Side-chain edits in a minibinder against a TY-Chap domain protein

The target was a bacterial TY-Chap N-terminal domain-containing protein.

Target sequence: MTWDEFRDRLQATLRELPDRSYLIVSAPEGGGYVQFAAAPDQLAAEASGPEFVTGAAEHAADDAVMLAAGWTPPSRPAPNWSRSLELPALTSEYAELAAHCVGALRDVLRVPAPDVLSYRAWREPETQPPGVTWPPERFDELDPGEDPLPLPGLGLPAAPTG

Starting binder sequence: MSDLHYVIEIEKPSGEKIVYELSAKGVTESTSSSRRLLPPPFLTAEQIIDLVEAIVEDALERGNTVTVRRKPAKEGDDAQ

Folding the sequences together gives this model.
């Protein structure tokens, strides 16, 4: 699979993520990752920070590449590079997010090809929000979640959950 | 893999709440309208404790109210 094909697959997959879904796309052996969390108003994206990458971590120049691409830098309480997409979003905005995630994997984390990547995804069950009282019958309508969440459109193997 | 599991609830002066859930499986951050997935899975106990400290310190420096609780391990935590 080419990086262009992977970008297109990632873009389509991100657009279809349900609320309360999480997706991690990882290289093996601490080689790096991009990861996502879907919420009603936002799709959050992260790329592995320096604390979580093993091996080829000679990376002061790589910070400049990530900053120029518009990623928010890591901090002590948030140790990954981060960005977000406000929802609802245009197809072109999903495409831009996917392109930045490919840039992080290919150009910064130096993942050799999409073929080494695997994914883990899940959707958490719906729970009653704090301070909200639902009638008893509302609990019959709760989304039970899904773990693992199959995302076959990625064209990647699923990783074990643990 | 560590069996540590923390929940951090942060309340801003505005009343907005942020919830962190931290374990060896990773870290999630949630509000009513947003979520983040933070470090990768397979965190060590030391990494989990360091993140709890960093999150709490940053929240307190911003003037927020912080509640930290440790959840019991779901299985295999009582072998003695």
């Amino acid at each position: 699979m080419t990086w262009d094909e992977f970008r297109d697959r990632l873009q389509a997959t991100l657009r279809e993520l349900p609320d309360r879904s999480y997706l991690i796309v990882s290289a093996p052996e601490g080689g790096g990752y991009v990861q996502f969390a879907a919420a009603p108003d936002q799709l959050a994206a992260e790329a592995s920070g320096p604390e979580f990458v093993t091996g080829a971590a000679e990376h002061a120049a790589d910070d400049a590449v990530m900053l120029a691409a518009g990623w928010t830098p890591p901090s002590r309480p948030a140790p990954n590079w981060s960005r977000s997409l406000e929802l609802p979003a245009l197809t072109s905005e999903y495409a831009e997010l996917a392109a930045h995630c490919v840039g992080a994997l290919r150009d910064v984390l130096r993942v050799p090809a999409p073929d080494v990547l695997s994914y883990r995804a899940w959707r958490e069950p719906e729970t009653q929000p704090p301070g909200v009282t639902w009638p008893p019958e509302r609990f019959d309508e709760l989304d039970p979640g899904e773990d693992p969440l199959p995302l076959p459109g990625l064209g990647l193997p699923a990783a074990p959950t643990g | 893999m560590s069996d540590l599991h923390y929940v951090i609830e942060i309340e801003k002066p505005s009343g907005e709440k942020i919830v962190y859930e931290l374990s060896a499986k990773g870290v999630t951050e949630s509000t009513s309208s947003s979520r983040r997935l933070l470090p990768p899975p397979f965190l060590t106990a030391e990494q989990i404790i360091d993140l709890v400290e960093a999150i709490v310190e940053d929240a307190l420096e911003r003037g927020n109210t912080v509640t930290v609780r440790r959840k019991p391990a779901k299985e295999g935590d009582d072998a003695q």

All structures and binding outcomes described here were predicted by computer, not measured.

The first trial, Pro39→Thr + Leu51→Ile + Ile55→Ser, ranked lower than the starting binder, which remained the current lead. The binder's Pro39 had rested against target Phe52 and Pro79, while its helix residues Leu51 and Ile55 met target Pro79 and Pro77, respectively. The variant could not be placed reliably. Disturbing this nonpolar patch may have been costly, but no single edit could be blamed.

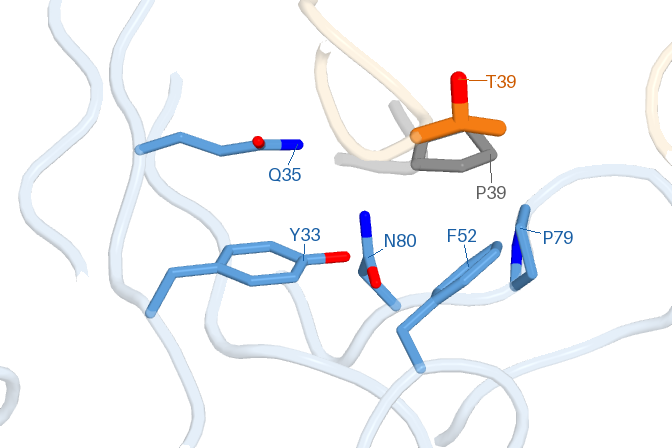
Binder edit Pro39→Thr, with the old side chain in gray, the new one in orange, and target residues including Phe52 and Pro79 in blue. These views use one predicted model apiece and draw its polar contacts as dashes; the text follows the consensus of the predictions, so the two can differ.

Arg35→Asn + Phe42→Tyr ranked about the same and was not kept. On the binder's fourth strand, Arg35 had formed a salt bridge with target Asp19 but also lain against the like-charged target Arg20. Asn35 only grazed that area, so losing an attraction may have been offset by losing a repulsion. In the following loop, Tyr42 gave up the contact of Phe42 with target Gly162.

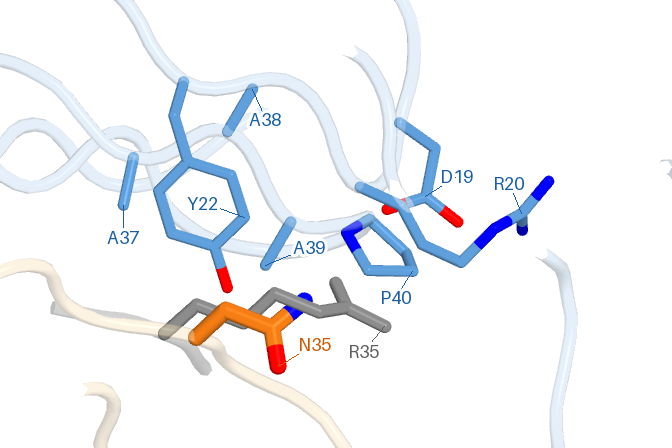
Arg35→Asn beside target Asp19, Arg20 and Tyr22.

Tyr6→Phe + Ser30→Ile + Pro39→Ala gave a far better predicted binder, which became the current lead. On the third strand, Ser30 had merely brushed target Tyr22, whereas Ile30 packed against target Pro130, as binder Val19 now did too. A proline ring suits such nonpolar partners, which may explain the gain, although the edits were not separated. Ala39 touched the target more lightly than Pro39 had, and position 6 made no lasting contact. Binder Arg35 also traded its salt bridge with target Asp19 for a hydrogen bond to target Tyr22.

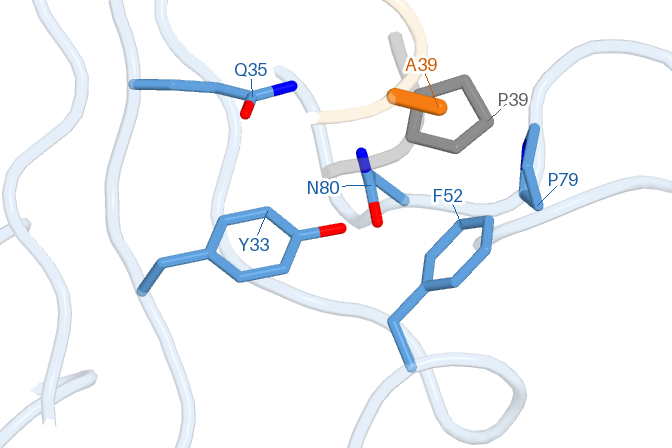
Pro39→Ala with target Gln35, Phe52, Pro79 and Asn80.

With Ser32→Val + Arg36→Ser + Glu53→Ile, the design was less likely to bind, by the model. Arg36, on the fourth strand, had paired with target Glu46, and a short, neutral serine could not replace that salt bridge. This seemed the likeliest cause, since binder positions 32 and 53 had little contact before or after.

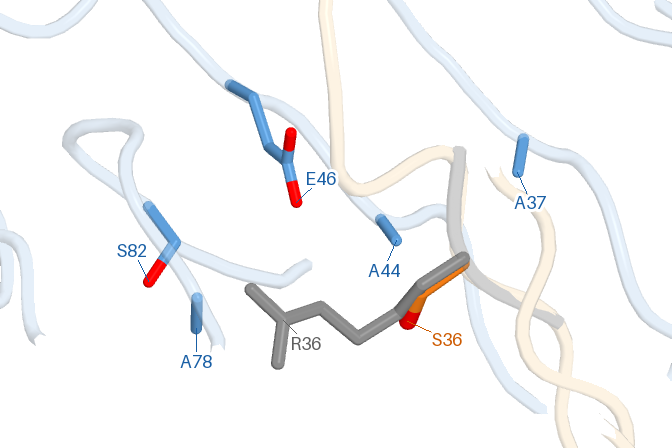
Arg36→Ser near target Ala37, Ala44 and Glu46.

Ser32→Tyr + Ala54→Trp + Asp58→Leu ranked far lower. In the current lead's helix, Ala54 lay against target Arg76 and Asp58 against target Pro77, while loop residue Ser32 skimmed the target around Pro130. Tryptophan may have been too large for the space alanine occupied, but the model gave no dependable complex in which to check.

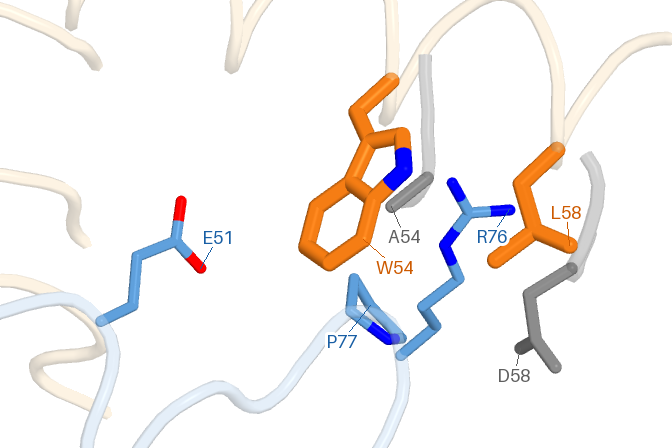
Ala54→Trp + Asp58→Leu with target Arg76 and Pro77.

The next trial, Ile30→Tyr + Arg35→Pro + Pro40→Val, produced a much poorer predicted binder. Arg35 had been hydrogen-bonded to target Tyr22 and salt-bridged to target Glu124; Pro35 held no stable contact. Tyr30 scarcely reached target Pro130, and Val40 lost the packing of Pro40 against target Ile24 and Tyr33. Any of these losses could have mattered, and proline may also have distorted the fourth strand.

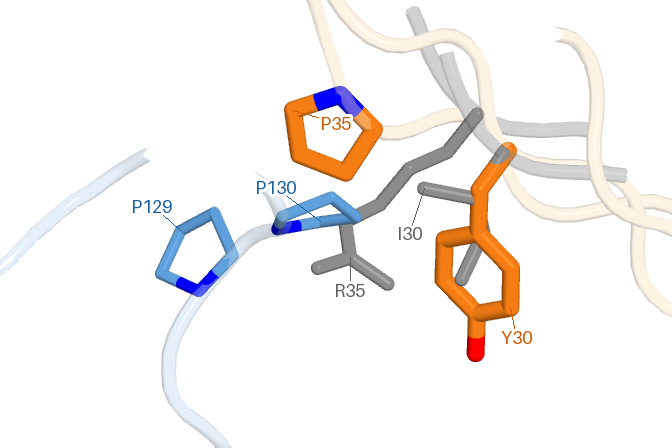
Arg35→Pro + Ile30→Tyr with target Pro129 and Pro130, the old binder superimposed on the new pose.

Asp3→Asn + Phe42→Asp ranked higher, and both edits were carried forward. Binder Phe42 had only brushed target Ser26, and neither new residue made a lasting contact, so the interface did not explain the gain. A polar side chain may simply have suited that loop better than a largely unused aromatic ring.

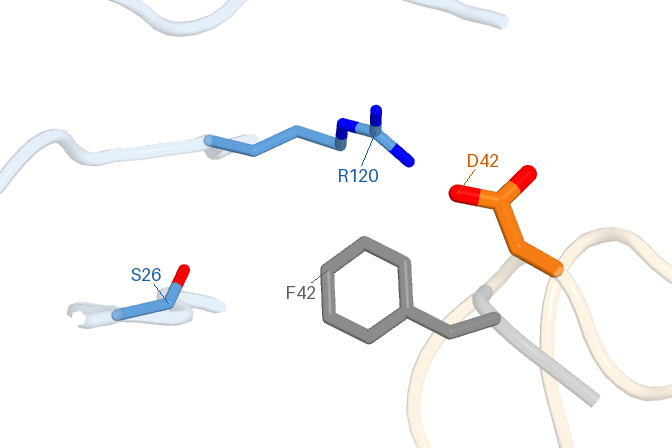
Phe42→Asp with target Ser26 and Arg120.

Ile10→Val + Leu38→Val + Val52→Ala made the design more likely to bind, by the model, and it became the current lead. Binder positions 10 and 52 had no steady partner on the target, and Val38 kept the backbone hydrogen bond to target Asn80. Nearby, binder Arg36 gained packing against target Ala44, and binder Pro41 against target Trp122. Valine favors an extended backbone and may have settled the fourth strand, though its effect was not isolated.

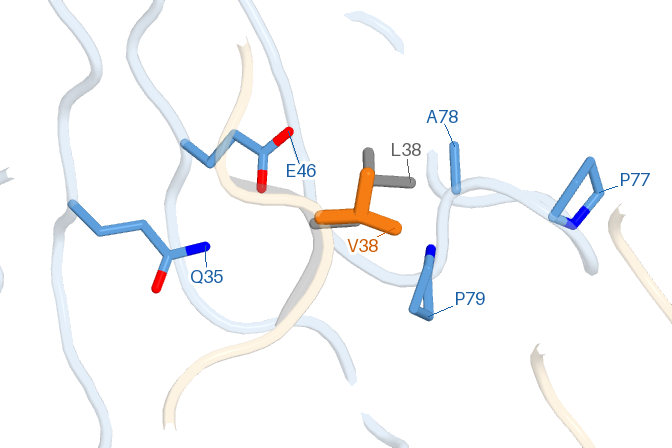
Leu38→Val among target Gln35, Glu46 and Pro79.

Thr31→Ile + Asp58→Leu yielded a far poorer predicted binder. Loop residue Thr31 had only glanced off target Pro129 and Pro130, while Asp58 had rested on target Pro77. No trustworthy arrangement emerged for the variant. Leu58 had now appeared in two large declines, which cast suspicion on it, although it had company each time.

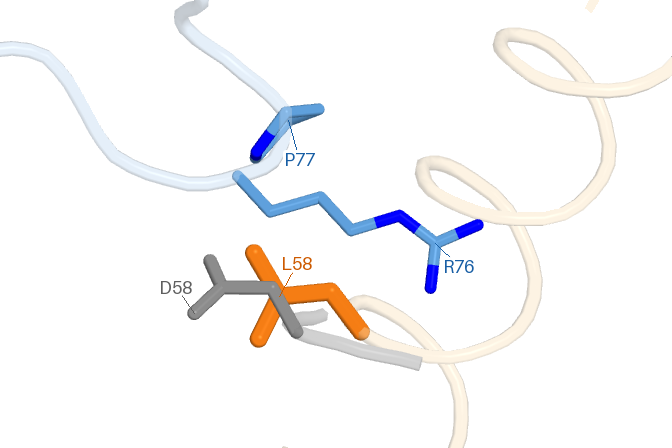
Asp58→Leu beside target Arg76 and Pro77.

The model ranked Ser32→Val + Ser33→Pro + Leu37→Glu far lower. The two loop serines had been peripheral, but Leu37, on the fourth strand, had nestled among target Tyr22, Ile24, Gln35 and Trp122, with a backbone hydrogen bond to Gln35. The variant's position was uncertain. Burying a carboxylate in that mostly nonpolar pocket would probably be expensive.

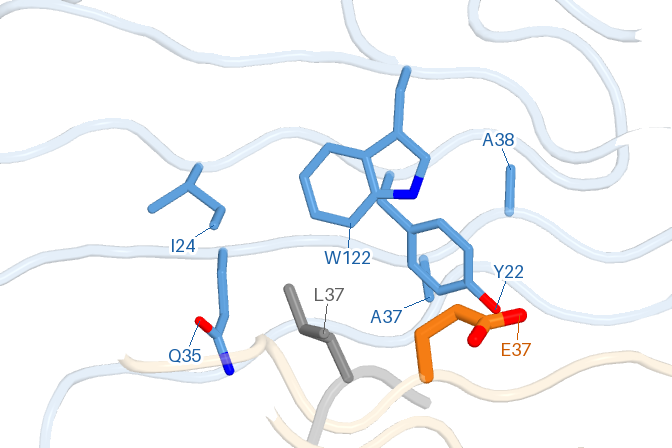
Leu37→Glu with target Tyr22, Ile24, Gln35 and Trp122, the variant superimposed on the earlier design's pose.

After Thr31→Ser + Arg35→Ala + Leu37→Val, binding was much less likely, by the model. Val37 kept its contacts with target Tyr22 and Gln35 but no longer reached Ile24 or Trp122, suggesting that it was too short for the pocket. Ala35 lay against target Tyr22 without arginine's polar bonds, and Ser31 had no stable contact. Binder Ile30 and Pro41 also lost their packing against target Pro130 and Trp122, respectively.

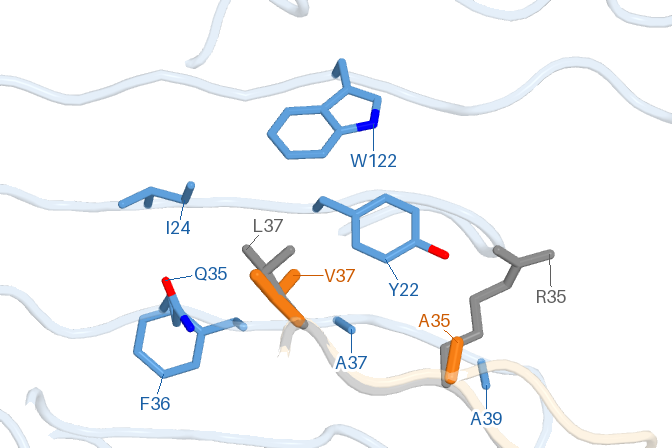
Leu37→Val + Arg35→Ala with target Tyr22, Ile24, Gln35 and Trp122.

Arg35→Val + Pro40→Asn + Glu57→Gln ranked far below the current lead. The edits removed the charges behind the salt bridges from binder Arg35 to target Glu124 and from binder Glu57, on the helix, to target Arg76. They also replaced the proline that had lain against target Tyr33. With no reliable complex for the variant, these possible costs could not be told apart.

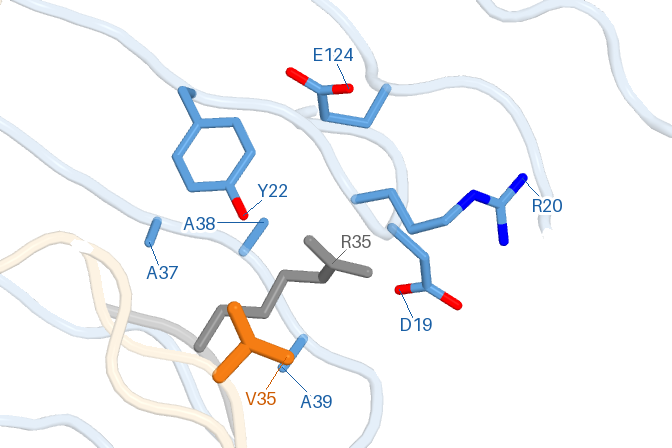
Arg35→Val near target Arg20, Tyr22 and Glu124.

Arg35→Ala + Arg36→Glu + Gln47→Glu was a much poorer predicted binder. Arg36 had packed along target Ala44 and paired with target Glu46, so reversing its charge plausibly turned attraction into repulsion. Ala35 could not supply arginine's polar bonds either, while helix residue Gln47 had hardly met target Phe52. The model did not settle on a placement.

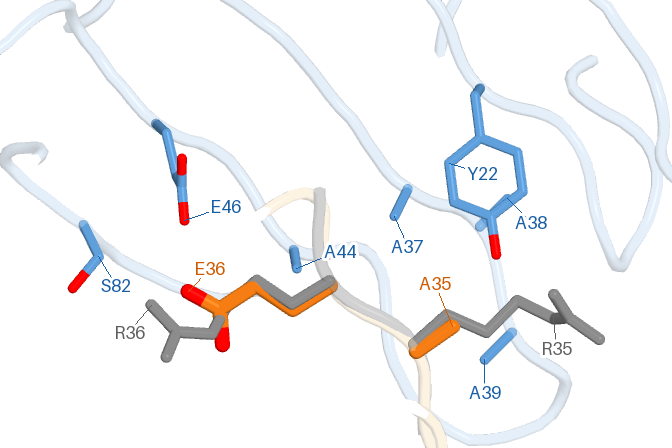
Arg35→Ala + Arg36→Glu with target Tyr22, Ala44 and Glu46.

The trial of Val38→Leu + Ile55→Met + Glu57→Met ranked lower. Leu38 preserved the backbone bond to target Asn80, and Met55 still covered target Pro77, but neutral Met57 lost the salt bridge to target Arg76. Binder Arg36 also lost its packing against target Ala44 and Glu46, as did binder Leu51 against target Pro77. The Ala44 contact had arrived with Val38 and now left with it, hinting that valine helped position its neighbor.

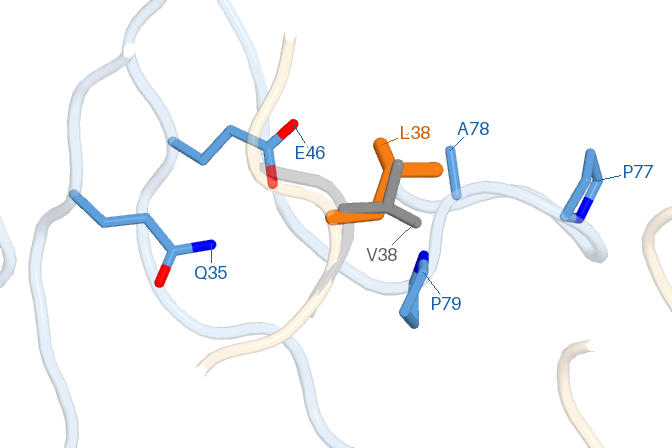
Val38→Leu among target Gln35, Glu46 and Pro79.

Ser32→Asp + Leu37→Phe + Glu57→Leu left the design far less likely to bind, by the model. Phe37 touched the same pocket residues as leucine but lost the backbone hydrogen bond to target Gln35, perhaps because its ring pushed the strand outward. Leu57 could not pair with target Arg76, Asp32 had no lasting contact, and binder Val19 and Ile30 came away from target Pro130. A new salt bridge from binder Lys25 to target Asp147 evidently did not compensate.

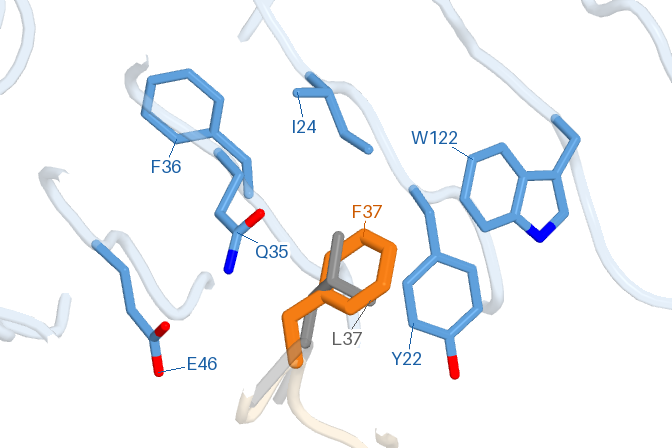
Leu37→Phe with target Tyr22, Ile24, Gln35 and Trp122.

Thr28→Phe + Ser32→Val gave a poorer predicted binder. On the third strand, Phe28 kept threonine's contact with target Tyr22 and also reached target Trp122. Val32 met target Pro129, and binder Ser33 and Ser34 engaged target Asp41 and Gln42. However, binder Leu37 and Pro41 both lost Trp122, and binder Arg35 lost its salt bridge to target Glu124. The new ring may have displaced interactions worth more than those gained.

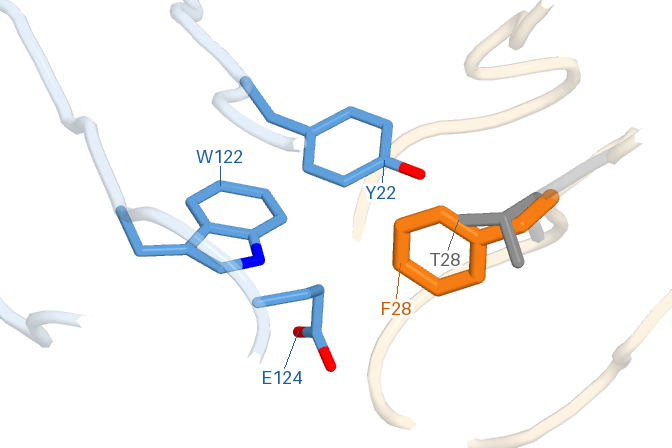
Thr28→Phe beside target Tyr22, Trp122 and Glu124.

Ile30→Ser + Arg36→Phe + Leu37→Pro ranked much lower. These edits replaced the binder's partners for target Pro130, Glu46 and the pocket around Ile24, and no credible complex was found. Proline lacks a backbone amide hydrogen and fits strands poorly, so it may also have disrupted the pairing with target Gln35.

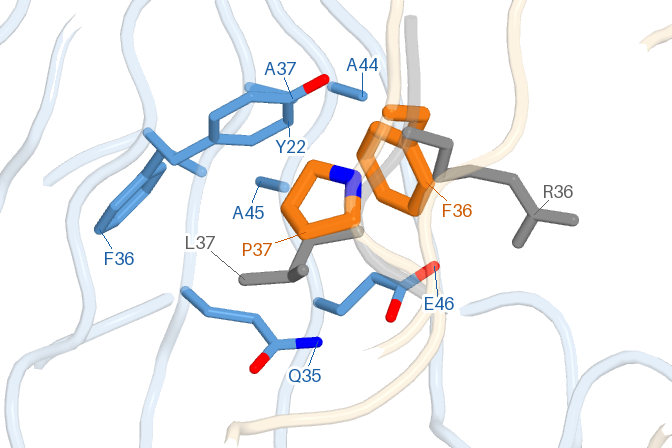
Leu37→Pro + Arg36→Phe with target Tyr22, Gln35 and Glu46, the variant superimposed on the earlier design's pose.

The best design overall came from the eighth trial and was a far better predicted binder than the start, with a confidently modelled interface. It carried Asp3→Asn + Tyr6→Phe + Ile10→Val + Ser30→Ile + Leu38→Val + Pro39→Ala + Phe42→Asp + Val52→Ala.

Final binder sequence: MSNLHFVIEVEKPSGEKIVYELSAKGVTEITSSSRRLVAPPDLTAEQIIDLAEAIVEDALERGNTVTVRRKPAKEGDDAQ

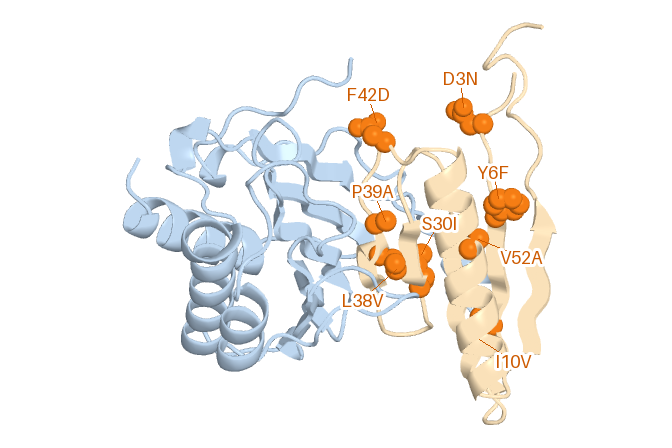
The final complex, with the target in pale blue, the binder in pale orange, and side chains that differ from the start as orange spheres.

Because edits always came in groups, the preference at each position remained an inference. The predictions favored a binder anchored by its fourth strand, with Leu37 filling the pocket of target Tyr22, Ile24 and Trp122, and the backbones of Leu37 and Val38 bonded to target Gln35 and Asn80. They favored a positive Arg36 facing target Glu46 and, in the later leads, Arg35 reaching target Tyr22 and Glu124, although asparagine had been tolerated there at the start.

Around that strand, the favored binder set nonpolar Val19 and Ile30 against target Pro130, a small Ala39 against target Phe52, and Pro40 and Pro41 against target Tyr33 and Trp122. Its helix met the target loop from Arg76 to Pro79 through nonpolar Leu51 and Ile55, a small Ala54, and acidic Glu57 and Asp58. The predictions disfavored designs that made binder position 37 shorter, bulkier or charged, put proline at 35 or 37, replaced Pro40, removed the charges at 36, 57 or 58, or added large rings at 28 or 54.